# Side-chain replacements at the interface of a minibinder and an ESAT-6-like protein

The target was an ESAT-6-like protein from Gryllotalpicola: MTTFQVDSTAVLDATRSAQATLEQLRGDAAHLTATLTALQGSWSGQAASAFQQVLAGWTATQRTIETQMGQLQQVLTSAAQQYQESELRNYQMFAAGL

The starting design was a minibinder of 81 residues: DNDPNVPSLVKVMRAAGPPGQDELIAKLQSKTASIHAKITKLIAKITKLANKMKDGKKKKKLLKTLKKLRKSINKLVAQMQ

The two are predicted to dock like this:
């Protein structure tokens, strides 16, 4: 086992773990939206109005958060690609005697 | 209940990567911090509303969903430190 393989494997493993955590975060955010939507009928009077303000605030912020999570996913993908390409290049250099 | 053995992507990248990785690390940390701040602020607002609900299964489900969301974002933050 070469030293560059150990370093690249650790980065790739950590990147995939972060990607999995990001997908779990997306699912948990979606579950919160569904939970809040299901609770719309549970409120009356001023509490219903306060709930609608909270739901609207979550919905608006969720659009911003989805954009930012998409950007984070792109950075994670780019990081995985760079370390995967670096591992292949280092292997090719060692195999060629460079 | 968090996983303290979850490896930090940033620490692993710094140990392995060339100088160009500082820009990638900064982007990872900046995006994660922004998401964390927004989610944490809204969790606090929703928790205040949840605490006004009558005790019951609907309140418990909402609080459980908020706890899962907080755990997920905290895990992501830990991976970027």
């Amino acid at each position: 086992m070469t030293t560059f393989q150990v370093d690249s494997t650790a980065v790739l493993d950590a990147t995939r773990s972060a990607q999995a955590t990001l997908e779990q975060l997306r699912g948990d955010a979606a579950h919160l939206t569904a939970t809040l939507t299901a609770l719309q009928g549970s409120w009356s009077g001023q509490a219903a109005s306060a709930f609608q303000q909270v739901l609207a605030g979550w919905t608006a912020t969720q659009r911003t958060i989805e954009t930012q999570m998409g950007q984070l996913q792109q950075v994670l993908t780019s990081a995985a690609q760079q370390y995967q390409e670096s591992e292949l290049r280092n292997y090719q250099m060692f195999a060629a005697g460079l | 209940d968090n996983d303290p053995n979850v490896p930090s992507l940033v620490k692993v990248m710094r140990a392995a990567g060339p100088p160009g990785q500082d820009e990638l690390i900064a982007k990872l940390q900046s995006k994660t911090a922004s998401i964390h701040a927004k989610i944490t602020k809204l969790i606090a607002k929703i928790t205040k509303l949840a605490n006004k609900m009558k005790d019951g299964k609907k309140k418990k489900k909402l609080l459980k969903t908020l706890k899962k969301l907080r755990k997920s974002i905290n895990k992501l933050v830990a991976q970027m430190q």

The site extended along two helical stretches of the target. Binder helix 1 lay against target Ala10 to Thr15 and Tyr83. Helix 2 ran from target Tyr83 past Ile65 and Trp58 to Trp43, and helix 3 returned past target Leu39, Leu32 and Leu25 to Ser17.

All structures and outcomes described here were computed, and none came from an experiment. Each trial applied one or two replacements to the best design so far, called the incumbent. Replacements always refer to binder residues.

## Helix 1 and the long helical faces

In trial 1, Ala16→His lowered predicted affinity. The alanine, in helix 1, had rested against target Asp7 and Tyr83. Histidine formed a backbone hydrogen bond with target Asp7 and reached Ala10 but left Tyr83, while hydrogen bonds from binder Met13 to target Tyr83 and binder Gln21 to target Gln82 disappeared. The larger ring may have shifted this end of the binder.

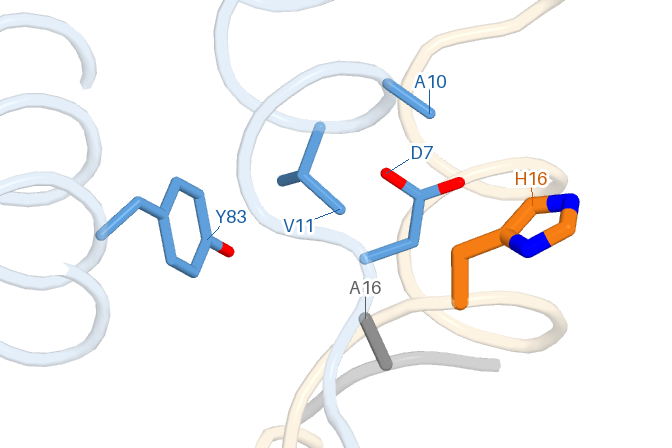
Ala16→His, with the old side chain in gray, the new one in orange, and target Asp7, Ala10, Val11 and Tyr83 in blue. These views use one predicted model apiece and draw its polar contacts as dashes; the discussion ignores those that don't recur across predictions.

In trial 2, Leu62→Val/Leu69→Phe greatly weakened modelled binding. In helix 3, Leu62 had contacted target Thr35 and Leu39, and Leu69 had met target Asp28, Ala29 and Trp58. The variant could not be placed reliably on the target. Valine might have left a gap, or phenylalanine might have crowded its neighbours.

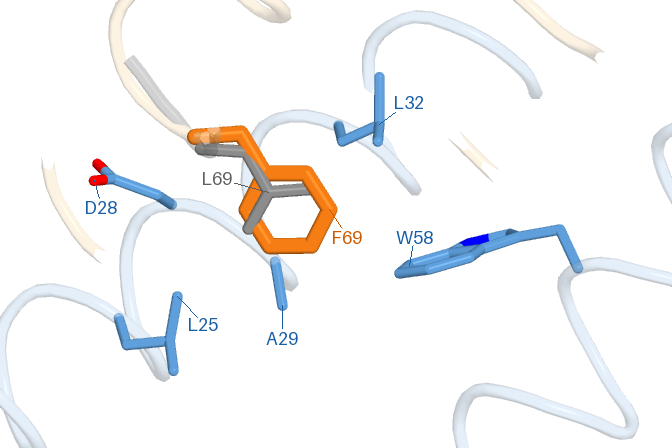
Leu69→Phe with target Leu25, Asp28, Ala29, Leu32 and Trp58.

The prediction for Leu24→Gln/Leu76→Ile in trial 3 suggested much poorer binding. Leu24 in helix 2 had lain against target Ala79, and Leu76 in helix 3 against target Thr21. With no dependable model of the new complex, contacts could not show whether added polarity or altered branching was responsible.

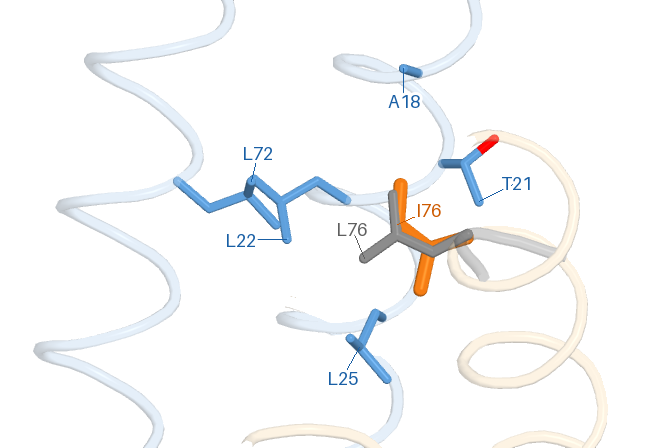
Leu76→Ile with target Ala18, Thr21, Leu22, Leu25 and Leu72.

For Leu49→Arg/Met80→Phe in trial 4, the computed result was a large loss relative to the incumbent. Leu49 in helix 2 had sat among target Trp43, Phe51 and Val54, whereas Met80 in helix 3 only grazed target Ala18 and Leu76. The variant's binding mode was uncertain. A charge in that aromatic patch was a plausible cause, although the phenylalanine could also have contributed.

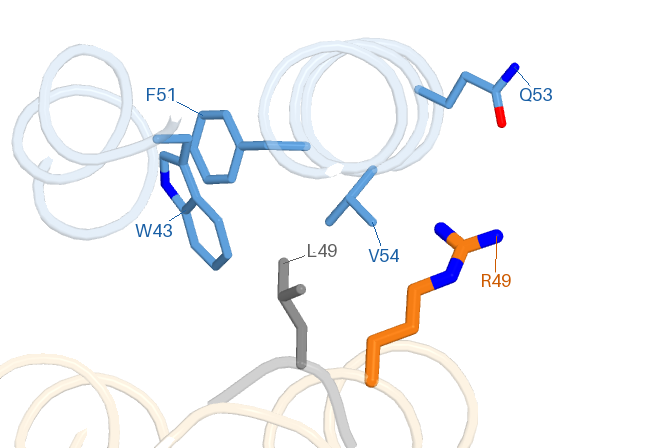
Leu49→Arg with target Trp43, Phe51, Gln53 and Val54.

## The amino-terminal loop and helix 1

Predicted affinity fell with Pro7→Glu/Met13→Ala in trial 5. The loop proline had packed against target Ala14, which glutamate scarcely reached. In helix 1, alanine gave up methionine's close packing and backbone hydrogen bond with target Tyr83, and binder Gln21 lost contacts with target Gln82 and Tyr83. Reduced nonpolar coverage may have been the cost, but neither replacement was isolated.

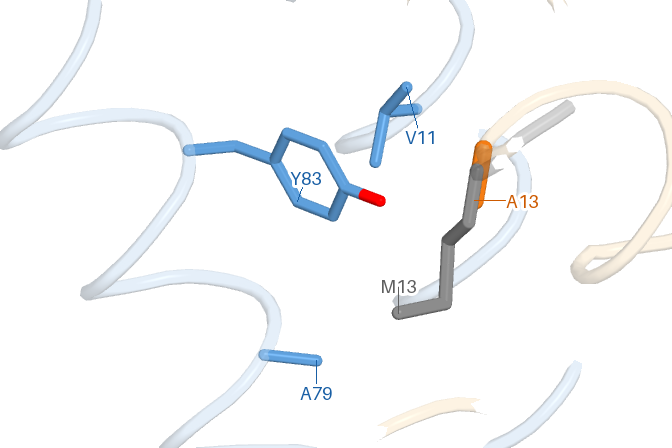
Met13→Ala with target Val11, Ala79 and Tyr83.

In trial 6, Pro7→Val strengthened predicted binding, and the variant became the incumbent. Valine only brushed target Ala14, where proline had packed. Target Tyr83 also lost its hydrogen bond with binder Met13 and its packing with binder Gln21. These changes did not explain the gain, though they suggested that both Tyr83 contacts were dispensable.

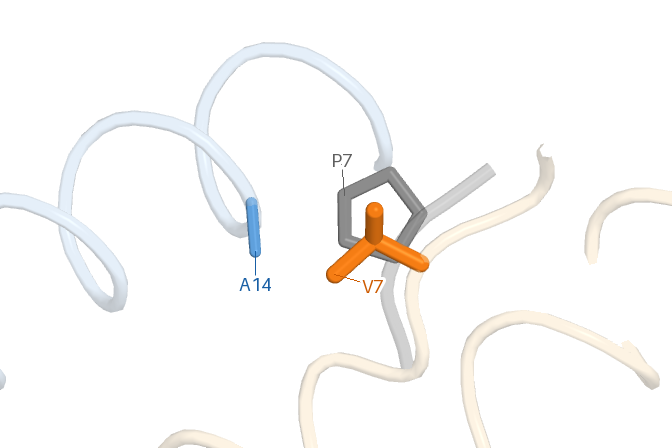
Pro7→Val beside target Ala14.

## The middle of helix 2 and the interface margins

Modelling Lys38→Asn in trial 7 suggested essentially unchanged binding, so the incumbent stood. Midway along helix 2, asparagine kept lysine's contacts with target Thr61 and Ile65 but not Thr64. It gained a hydrogen bond to target Gln68 as binder Ser34 lost its own, perhaps an even exchange.

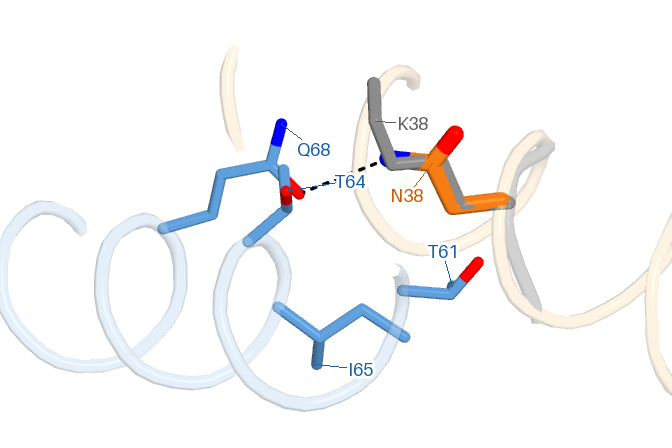
Lys38→Asn with target Thr61, Thr64, Ile65 and Gln68.

For Lys61→His/Gln79→Arg in trial 8, the result was a loss of predicted binding. Both positions lay in helix 3. Histidine settled against target Thr35, which lysine had hardly touched. Glutamine had hydrogen-bonded to both target Ser17 and Thr21, whereas arginine kept only the Thr21 bond. The compact amide, able to donate and accept, may have suited the two hydroxyls better, although an effect of histidine could not be excluded.

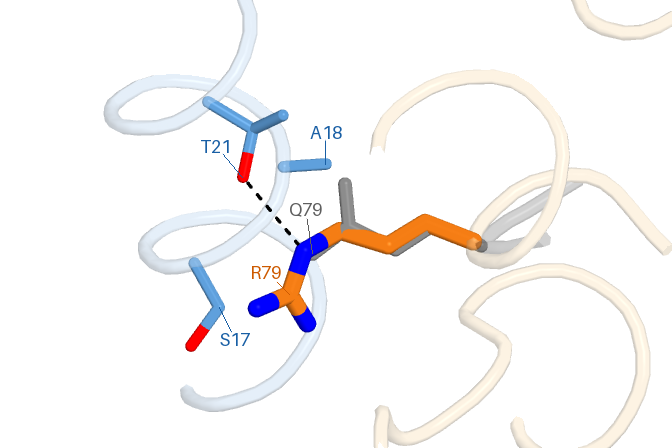
Gln79→Arg with target Ser17, Ala18 and Thr21.

Predicted affinity rose sharply with Pro18→Gly/Leu42→Ile in trial 9, and both were carried forward. In the loop after helix 1, proline had made no lasting target contact. Glycine lightly touched target Tyr83, and neighbouring Pro19 gained a backbone hydrogen bond to target Gln82. In helix 2, isoleucine retained target Gly57 and Trp58 but lost Thr61, while binder Ile35 gained target Ile65. A more flexible loop may have allowed the new bond, but repacking of the helix could equally have helped.

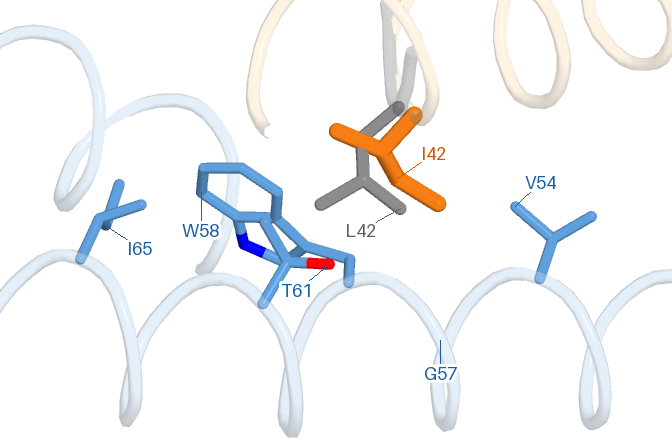
Leu42→Ile with target Val54, Gly57, Trp58, Thr61 and Ile65.

In trial 10, Leu24→Lys/Lys27→Arg left computed binding about as it was and was not retained. Early in helix 2, Lys24 kept leucine's contact with target Ala79, added Val75 and Ser78, and hydrogen-bonded to Gln82. Arg27, like the lysine before it, lay on target Val75. The cost of ordering and desolvating a long, charged side chain may have offset the extra contacts.

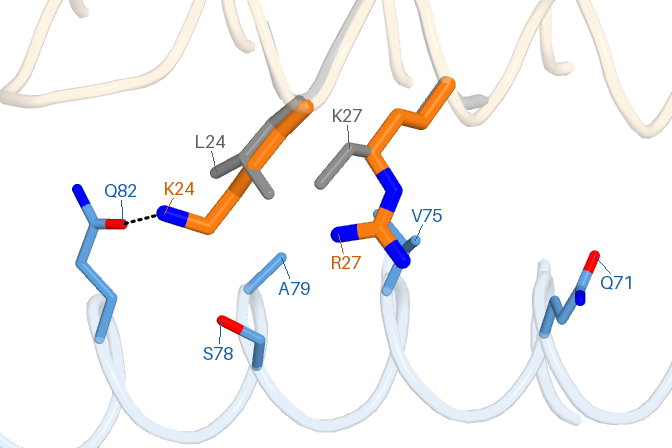
Leu24→Lys/Lys27→Arg with target Gln71, Val75, Ser78, Ala79 and Gln82.

## Helix 3 and the connecting loops

The calculation for Lys61→Ser/Leu66→Glu in trial 11 suggested similar binding, and the incumbent remained. Position 61 stayed marginal beside target Thr35, while glutamate largely withdrew from target Leu32, against which leucine had packed. Elsewhere, binder Leu62 and Ser72 gained contacts as binder Ile39 and Ile46 lost some, possibly balancing out.

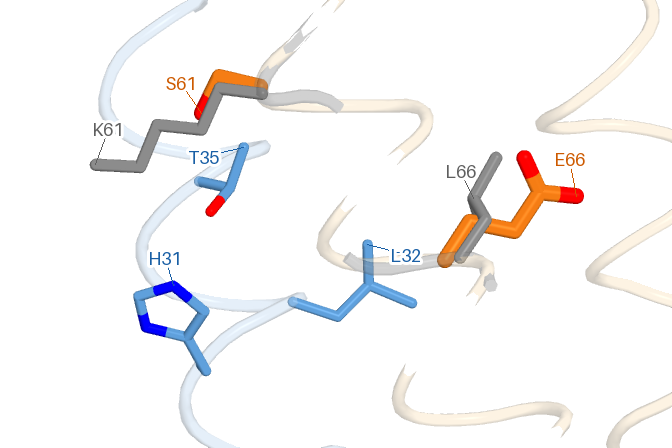
Lys61→Ser/Leu66→Glu with target His31, Leu32 and Thr35.

For Met53→Tyr/Leu62→Phe in trial 12, the predicted result was a loss against the incumbent. The loop methionine had bridged target Leu39 and Trp43, but tyrosine kept only Trp43. Phenylalanine held target Leu39 and exchanged Thr35 for Leu36, and binder Lys58 lost its hydrogen bond to target Ser42. One or both rigid rings may have fitted this surface less well than the aliphatic chains.

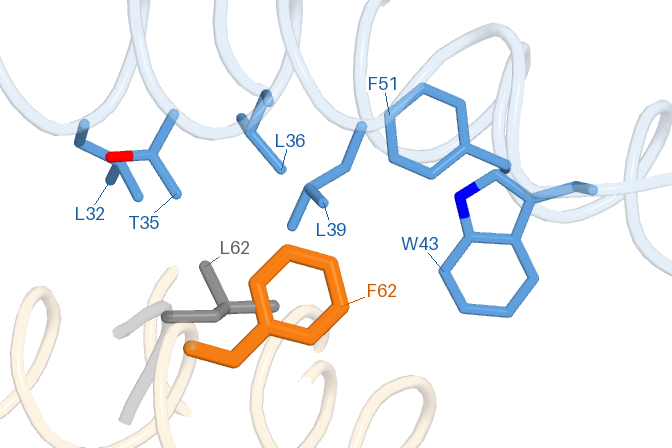
Leu62→Phe with target Leu32, Thr35, Leu36, Leu39, Trp43 and Phe51.

Predicted affinity stayed about the same with Gly18→Asn/Leu69→Met in trial 13, and neither was kept. Asparagine packed more closely than glycine against target Tyr83, which lost a hydrogen bond with binder Gly17 and gained one with binder Gln21. Methionine preserved leucine's contacts with target Asp28, Ala29 and Trp58 and added Leu25, consistent with a flexible nonpolar chain adapting to the same space.

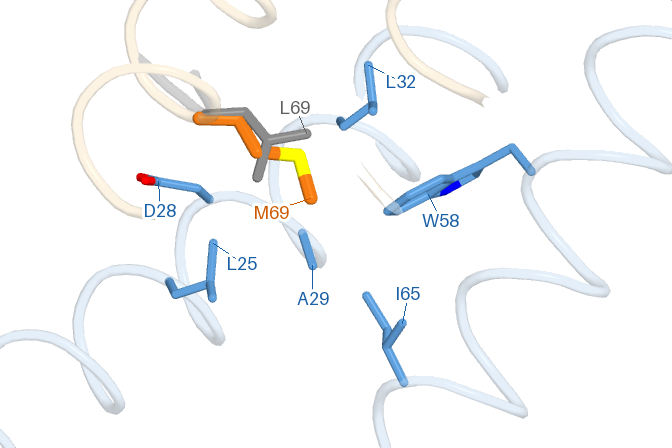
Leu69→Met with target Leu25, Asp28, Ala29, Leu32, Trp58 and Ile65.

## Along helices 1 and 2

In trial 14, Lys38→Leu had little effect on modelled binding and was set aside. Leucine met target Thr64 and Ile65 as lysine had, although binder Ser34 lost its hydrogen bond to target Gln68. Together with the asparagine variant, this implied that position 38 did not need a positive charge.

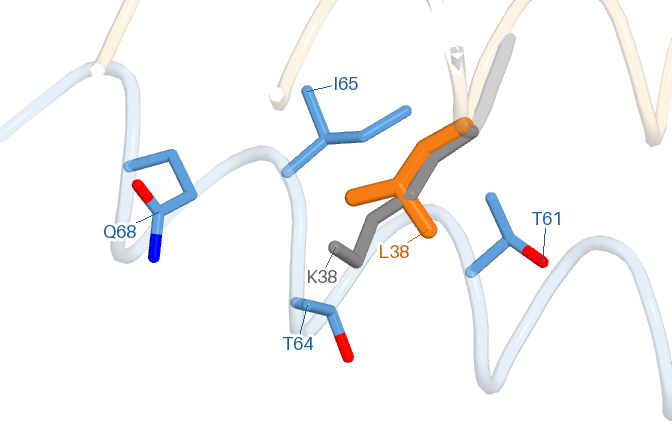
Lys38→Leu with target Thr61, Thr64, Ile65 and Gln68.

The prediction for Lys31→Ile/Ile42→Gln in trial 15 suggested better binding, and this variant became the incumbent. Both positions were in helix 2. Ile31 gave up lysine's hydrogen bond to target Gln71, kept the packing with Gln71 and Leu72, and added Gln68. Gln42 left target Gly57, stayed against Trp58 and hydrogen-bonded to Thr61, while binder Ile46 also reached target Trp58. Broader nonpolar packing and an amide paired with a hydroxyl were both plausible benefits, but their shares could not be separated.

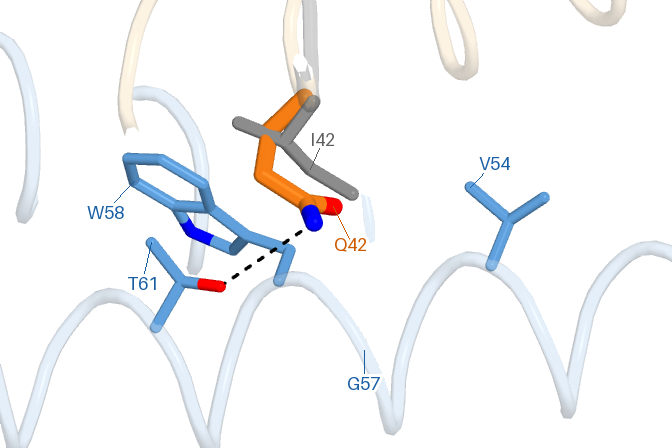
Ile42→Gln with target Val54, Gly57, Trp58 and Thr61.

For Leu9→Glu/Gln42→Leu in trial 16, the computed result was weaker binding. In helix 1, glutamate kept leucine's contacts with target Ala14 and Thr15, reached Leu76 and formed hydrogen bonds with Thr15. Leu42 still packed against target Trp58 and Thr61 but lost the hydrogen bond. That loss, or partial burial of the glutamate's charge, may have outweighed the new contacts.

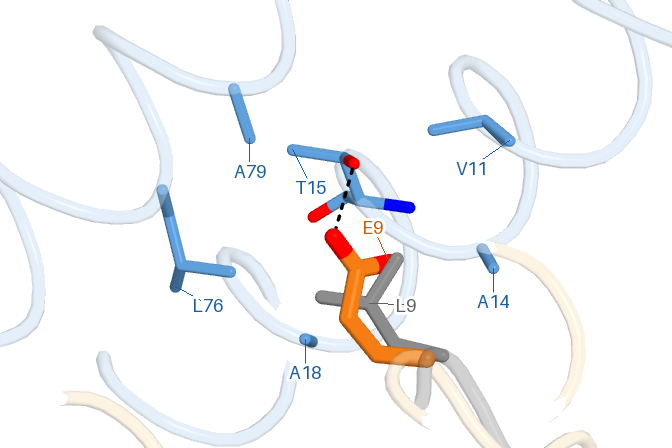
Leu9→Glu with target Val11, Ala14, Thr15, Ala18, Leu76 and Ala79.

Predicted affinity held roughly steady with Leu49→Tyr in trial 17, so leucine stayed. Tyrosine engaged the same target residues, Trp43, Phe51 and Val54. This patch apparently accepted an aromatic ring as readily as an aliphatic chain, without rewarding the extra size.

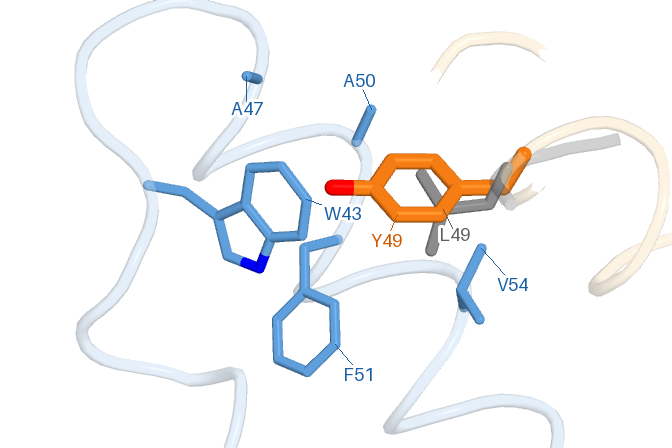
Leu49→Tyr with target Trp43, Ala47, Ala50, Phe51 and Val54.

In trial 18, Leu24→Ile left predicted binding much the same and was not adopted. Leucine's packing against target Ala79 gave way to glancing contacts with Val75, Ala79 and Gln82. Since lysine had also been tolerated here, the loss in trial 3 may have owed more to Leu76→Ile, though that replacement was never tested alone.

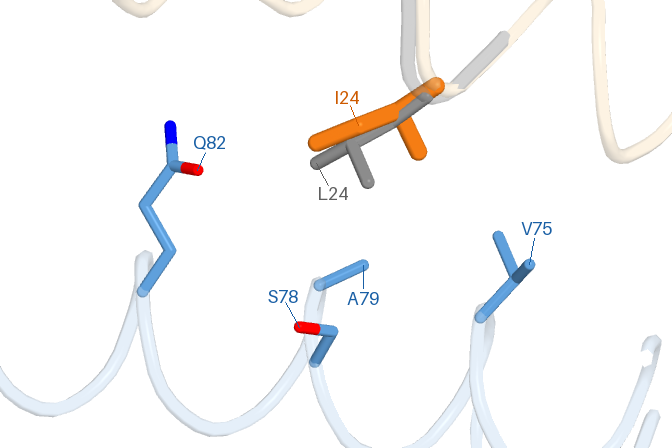
Leu24→Ile with target Val75, Ser78, Ala79 and Gln82.

## The complete interface

The best design overall came from trial 15: DNDPNVVSLVKVMRAAGGPGQDELIAKLQSITASIHAKITKQIAKITKLANKMKDGKKKKKLLKTLKKLRKSINKLVAQMQ

It differed from the start by Pro7→Val/Pro18→Gly/Lys31→Ile/Leu42→Gln. Its predicted binding was far better, and its interface was modelled with confidence.

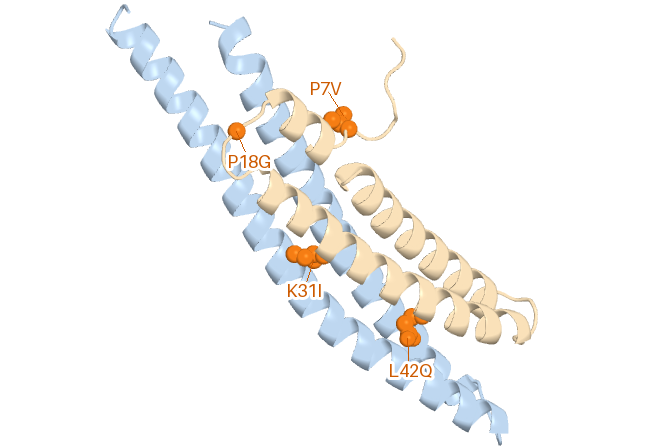
The final complex, with the target in pale blue, the binder in pale orange and the side chains that differ from the start as orange spheres.

The predictions favored a long nonpolar face with polar groups placed opposite polar partners. Binder Ile35, Ile39, Ile46, Leu49, Met53, Leu62 and Leu69 covered the hydrophobic strip that included target Leu25, Leu36, Leu39, Trp43, Trp58 and Ile65. Position 49 accepted leucine or tyrosine, and position 69 leucine or methionine. The preferred design placed isoleucine at 31 and glutamines at 42 and 79, the first facing target Thr61 and the second target Ser17 and Thr21. Its Gly18 loop offered backbone hydrogen bonds to target Gln82 and Tyr83, although asparagine was also tolerated at 18. Only Val7 was shown to help by itself, and positions 24 and 38 allowed some variety without benefit.

The predictions disfavored histidine at binder position 16. With less certainty, because the evidence came from paired replacements, they also argued against charge at 9, 49 or 79, shortening Met13, resizing Leu62, aromatic rings at 53 or 69, and isoleucine at 76.